# Fitting a minibinder to a DUF3846 protein

The starting design is a 65-residue minibinder that lays its first and third helices against a largely hydrophobic set of strands on its target, a bacterial DUF3846 domain-containing protein. All structures and binding outcomes here are computed, not measured.

Target sequence: MNILVVEPGKRPYAKEISGELDSLQQTVGGYIQAIYPFDDPVALVCEEEALYHPEQEWNRPIKGYGVIKGTFFLCGLGEDDFTDLPQELTEKYTEFFRQAYDFVLVGNILMPIPLDD

Starting design: QEYLEFAKQIIEVAEVLLEKGLSKKTKKRIADLYEKLKEAEEKQVKSEEEVEAFYDALFDLTANN

Binder helix 1 covers target V104, V106, I109, M111 and I113. Helix 3 shares I109 and M111 and extends across target P61, V67 and P112. Every substitution below is in the binder, and each mutant is built on and compared with the running best, initially the starting design.

## The loop after helix 1 and the hydrophobic center

Q: Binder K20, in the loop after helix 1, rests against target I113. What does K20R do?

A: Predicted affinity is about the same, so K20 stays. The arginine keeps the I113 contact and forms a salt bridge with target D102. Water may compete well enough for these charges to cancel the benefit.

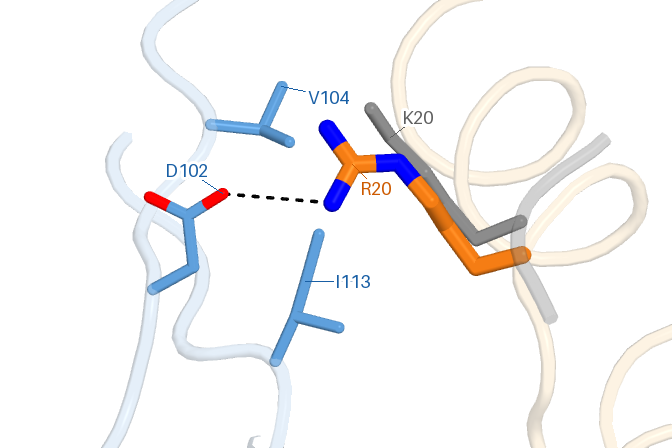
K20R beside target D102, V104 and I113, with the old side chain gray, the new one orange and target residues blue. The close-ups each come from a single predicted structure, whose polar contacts are dashed; the text counts only contacts that most of the models share.

Q: Binder L58, on helix 3, touches target M111. How does L58E fare?

A: Predicted affinity is far lower, and the mutant has no reliable placement on the target. A carboxylate probably loses too much hydration against the nonpolar methionine.

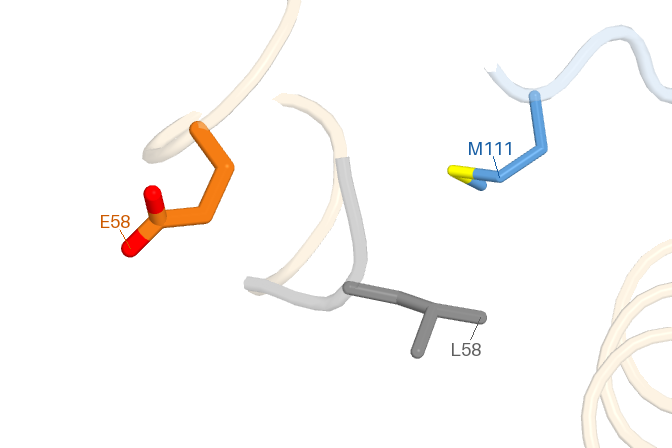
L58E laid onto the earlier design's pose, beside target M111.

Q: Binder V13 touches target V106, I109 and M111, and binder V16 meets V104. On helix 3, Y55 covers target I109 and M111 and hydrogen-bonds to the L110 backbone, while T62 touches target P112 and bonds to its backbone. What follows from V13I/V16Q/Y55L/T62K?

A: The result is much lower predicted affinity, with no trustworthy pose. Neither hydroxyl group survives, and polar side chains arrive beside nonpolar ones, but no single substitution can be blamed.

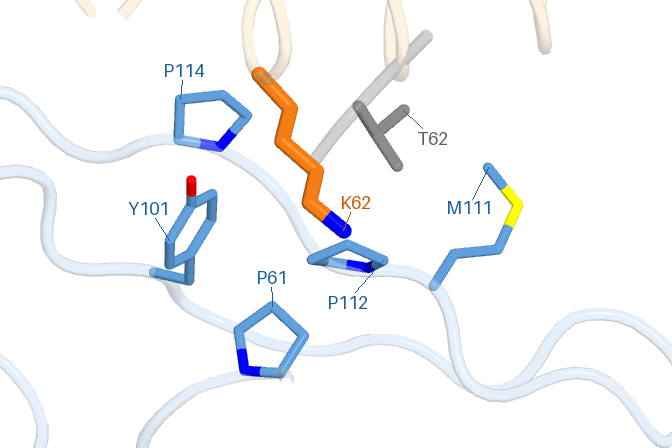
T62K among target P61, Y101, M111, P112 and P114.

Q: Binder T62 touches target P112 and hydrogen-bonds to its backbone. What happens with T62M?

A: Predicted affinity is higher, and this mutant becomes the running best. Methionine gives up the hydrogen bond but reaches across target M111, P112 and P114, and that broader nonpolar contact likely outweighs the loss. A backbone hydrogen bond to target Y101 also shifts from binder N64 to A63.

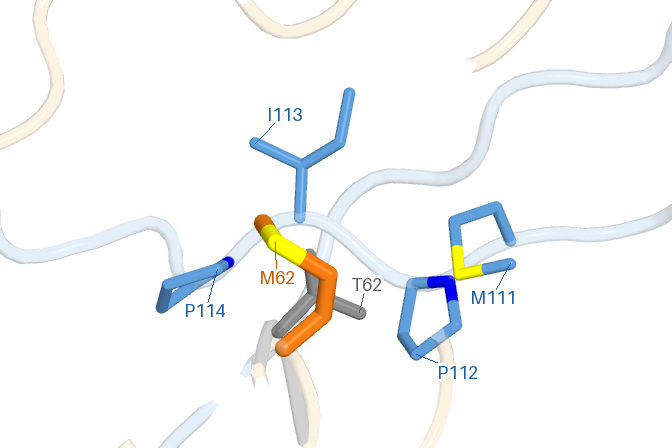
T62M beside target M111, P112, I113 and P114.

## Helix 1 and its neighbors along the target's hairpin

Q: In the running best, binder Q9 lies against target V106, G107 and I109 and hydrogen-bonds to the N108 backbone. What does Q9L change?

A: It lowers predicted affinity. Leucine retains only the I109 contact, and binder I10 loses its hold on that residue, although binder M62 gains target I113. The turn's backbone probably needs a polar partner, which leucine cannot supply.

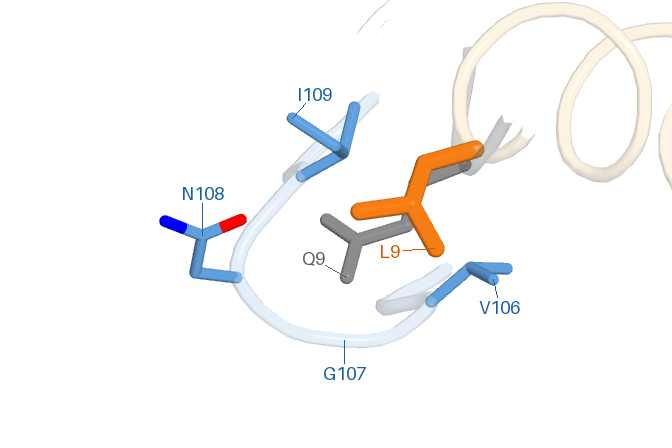
Q9L beside target V106, G107, N108 and I109.

Q: Binder K20 touches target I113, binder G21 has no steady partner, and binder L58 meets M111. Its neighbor F59 sits among target P61, V67, M111 and P112. How does K20Y/G21Q/L58I/F59L compare?

A: Its predicted affinity is far lower, and its position on the target is uncertain. Reshaping adjacent central side chains may spoil the fit around M111, though the loop substitutions could also contribute.

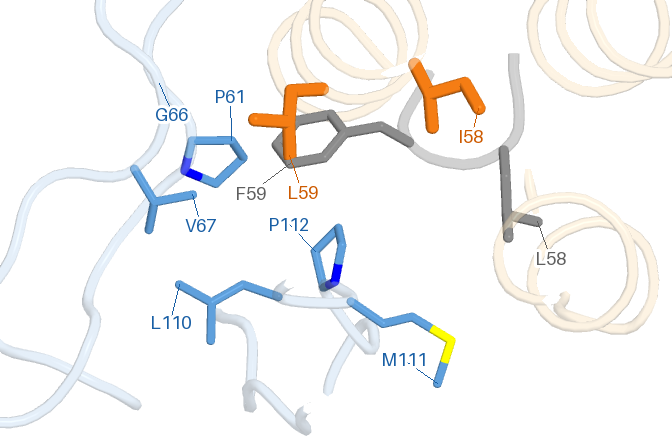
F59L and L58I near target P61, V67, M111 and P112.

Q: Binder L17 lies against target M111 and I113. What is the effect of L17W?

A: Predicted affinity falls steeply, and no dependable pose emerges. Tryptophan is hydrophobic too, but its rigid rings are probably too large for the space leucine fills.

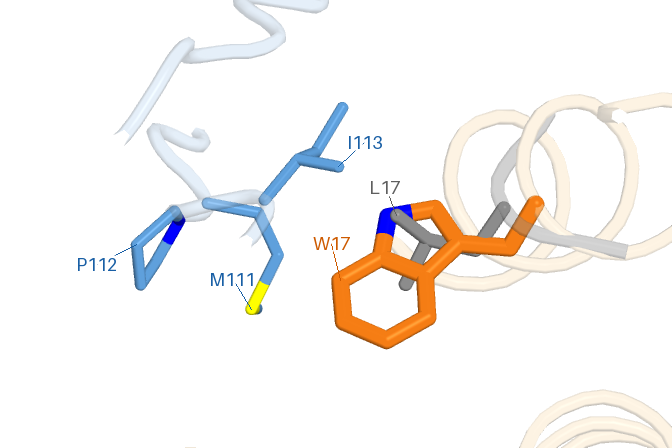
L17W laid onto the earlier design's pose, near target M111, P112 and I113.

Q: Binder V13 contacts target V106, I109 and M111, and binder Y55 contacts I109 and M111 while bonding to the L110 backbone. Binder G21 and N65 have no steady partners. Where does V13A/G21N/Y55H/N65P land?

A: With higher predicted affinity, it becomes the running best. A13 keeps target V106 and I109, H55 keeps I109 and M111 without the hydrogen bond, and N21 still makes no lasting contact. P65 newly meets target Q99 and P114.

Elsewhere, binder V16 gains target V106 and binder M62 trades M111 for I113, while binder Q9 and L22 lose V106 and P114 respectively. Proline may steady the tail, or alanine may ease the fit of helix 1, but the credit belongs to the combination.

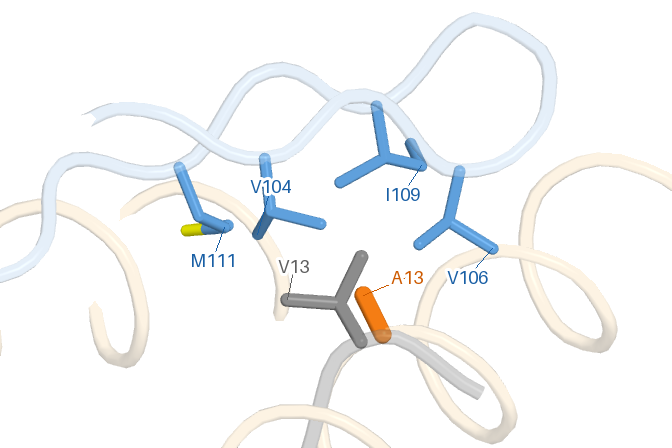
V13A beside target V104, V106, I109 and M111.

Q: Binder Q9 now touches target G107 and I109 and still bonds to the N108 backbone. What comes of Q9N?

A: Predicted affinity is lower. Asparagine hydrogen-bonds to N108 and touches I109 but loses G107. Taken with Q9L, this suggests that the position needs both glutamine's amide and its reach.

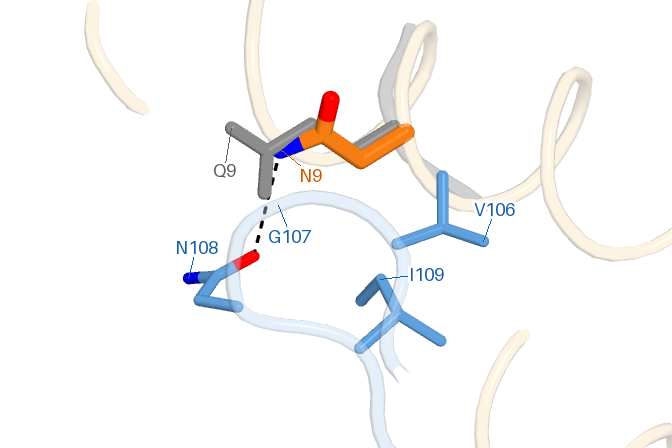
Q9N beside target V106, G107, N108 and I109.

## Helix 3 and the tail

Q: Binder H55 touches target I109 and M111, and binder M62 touches P112 and I113. Further along the binder, A63 meets target P61 and bonds through its backbone to Y101, while P65 meets target Q99 and P114. What does H55K/M62T/A63Y/P65N do?

A: This mutant has much lower predicted affinity and cannot be placed reliably. Undoing the favorable T62M is a plausible cause, but the new charge, bulky tyrosine and lost proline cannot be separated from it.

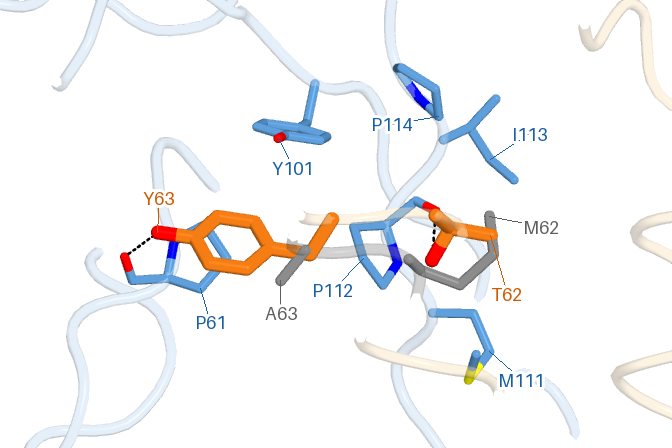
M62T and A63Y near target P61, Y101, P112 and I113.

Q: Binder M62 spans target P112 and I113. How does M62V perform?

A: Predicted affinity is far lower. Valine reaches only P112, while binder A63 loses target P61 and binder P65 loses Q99. Like threonine, valine is short and branches near the backbone, so methionine's advantage probably depends on length and flexibility as well as hydrophobicity.

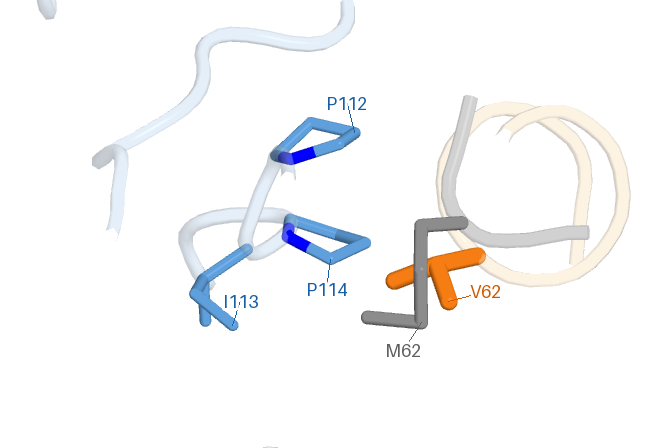
M62V beside target P112, I113 and P114.

Q: Binder L58 still rests on target M111. What about L58F?

A: A large drop in predicted affinity follows, leaving the pose unresolved. The ring may crowd M111. Together with L58E, this points to a site that selects for both shape and nonpolar character.

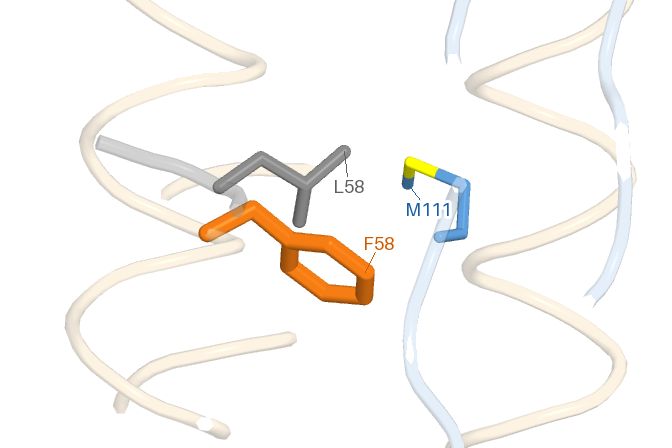
L58F beside target M111.

Q: Binder A7 has no steady target contact. On helix 3, H55 meets target I109 and M111, F59 meets target P61, V67, M111 and P112, and M62 meets target P112 and I113. What results from A7L/H55Y/F59W/M62P?

A: Predicted affinity is much lower, without a credible pose. Proline could disrupt the end of helix 3 and tryptophan could overfill phenylalanine's site, although neither is tested alone.

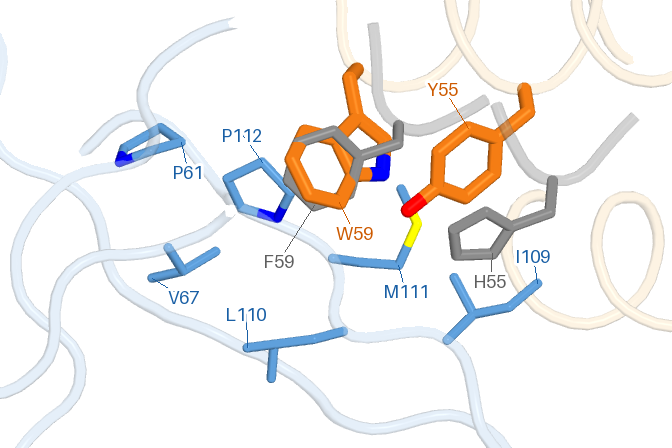
F59W and H55Y near target P61, V67, I109, M111 and P112.

Q: Binder F59 sits among target P61, V67, M111 and P112. What does F59L do by itself?

A: It sends predicted affinity far lower, and no clear binding arrangement remains. Leucine probably cannot span these residues as the flat ring does. This substitution could therefore explain the earlier combination containing it, without clearing its companions.

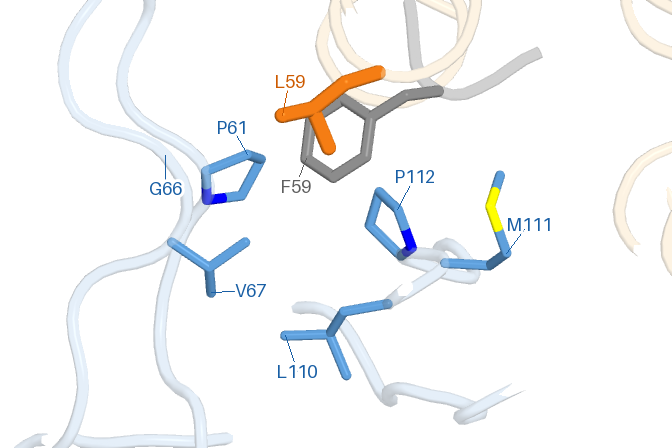
F59L among target P61, V67, M111 and P112.

## The rim and center of the interface

Q: Binder E12 only grazes target V106. How does E12L turn out?

A: Predicted affinity is essentially unchanged, and E12 is kept. Leucine also just brushes V106, and binder Q9 loses target G107. Position 12 seems too peripheral for added hydrophobicity to matter.

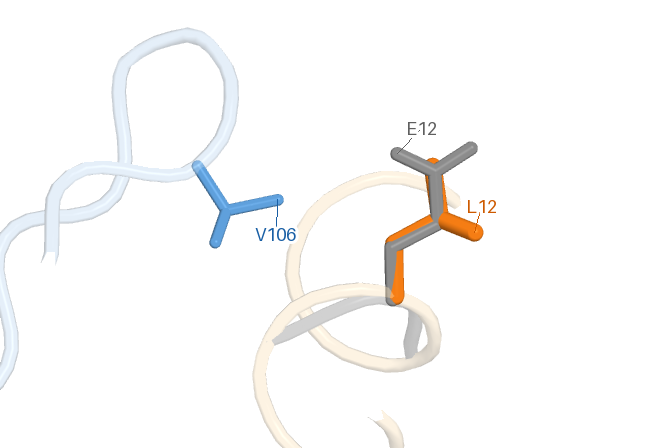
E12L beside target V106.

Q: Binder F6 touches target I109, and binder A13 touches V106 and I109. Binder L17 meets M111 and I113, sharing the latter with binder K20. What is the outcome of F6V/A13M/L17V/K20L?

A: Predicted affinity ends up far lower. M13 spreads over target V104, L105, V106, I109 and M111, and L20 keeps I113, but V6 and V17 only skim their partners. Binder Q9 and V16 lose target I109 and V106 respectively, while binder L22 and M62 regain P114 and M111. A larger residue between smaller ones may seat helix 1 unevenly, though the individual effects are unknown.

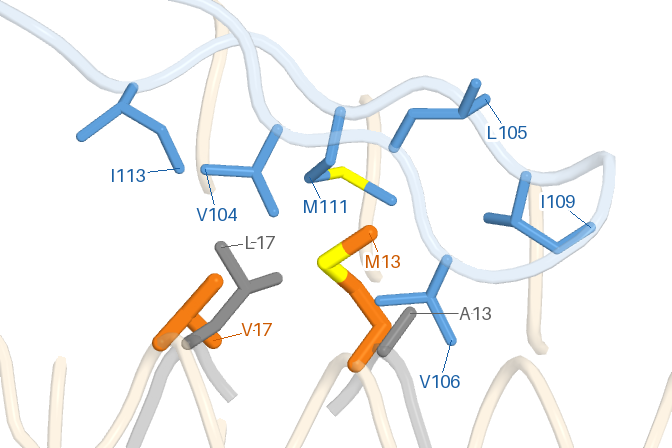
A13M and L17V near target V104, L105, V106, I109, M111 and I113.

Q: Binder Q9 engages target G107, N108 and I109, and binder K20 touches I113. Binder F59 contacts P61, V67, M111 and P112, and binder A63 engages P61 and Y101. How does Q9F/K20G/F59Q/A63G fare?

A: Its predicted affinity is much lower, with no dependable placement. Losing the amide at 9 and the ring at 59 probably hurts, as the single substitutions suggest, and the glycines may loosen the backbone.

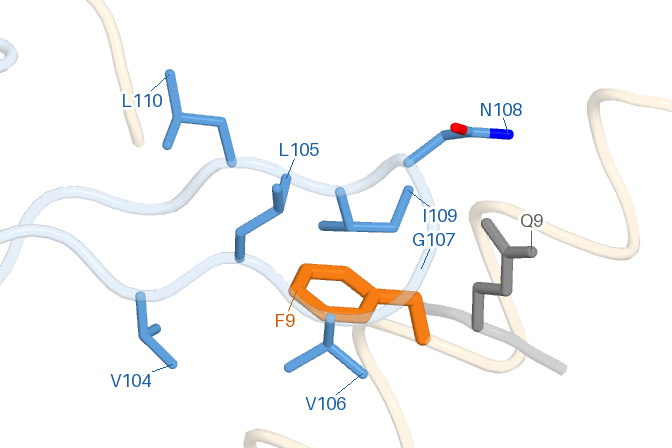
Q9F laid onto the earlier design's pose, near target V106, G107, N108 and I109.

## What this surface asks of a binder

The best design overall carries V13A/G21N/Y55H/T62M/N65P. Its predicted affinity is far higher than the starting design's, and its interface is modelled with confidence.

Final design: QEYLEFAKQIIEAAEVLLEKNLSKKTKKRIADLYEKLKEAEEKQVKSEEEVEAFHDALFDLMANP

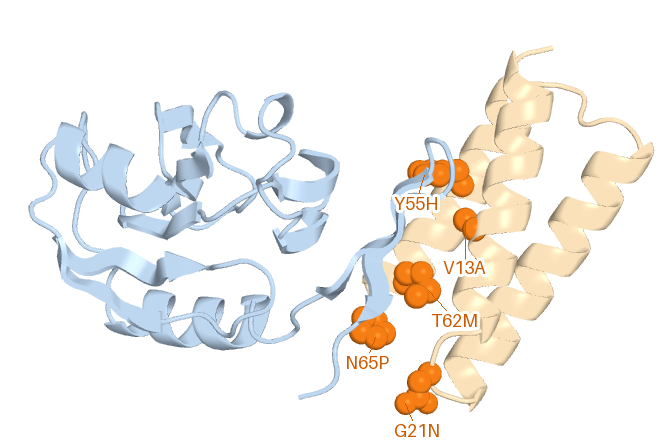
The final complex, with the target pale blue, the binder pale orange and side chains that differ from the start as orange spheres.

The predictions favor a closely fitted nonpolar face over target I109, M111, P112 and I113. On the binder, that means leucine at 17 and 58, phenylalanine at 59 reaching toward target P61 and V67, and a long, flexible methionine at 62. At the target's N108 turn, they favor glutamine at binder position 9 over a shorter amide or a leucine. Binder A13, N21, H55 and P65 are favored as a set.

The predictions argue against a negative charge at 58, bulky rings at 17 or 58, leucine at 59 and short, branched side chains at 62. At the rim, neither a salt bridge from 20 nor a leucine at 12 brings a predicted gain, so the fit of the central side chains deserves the most attention.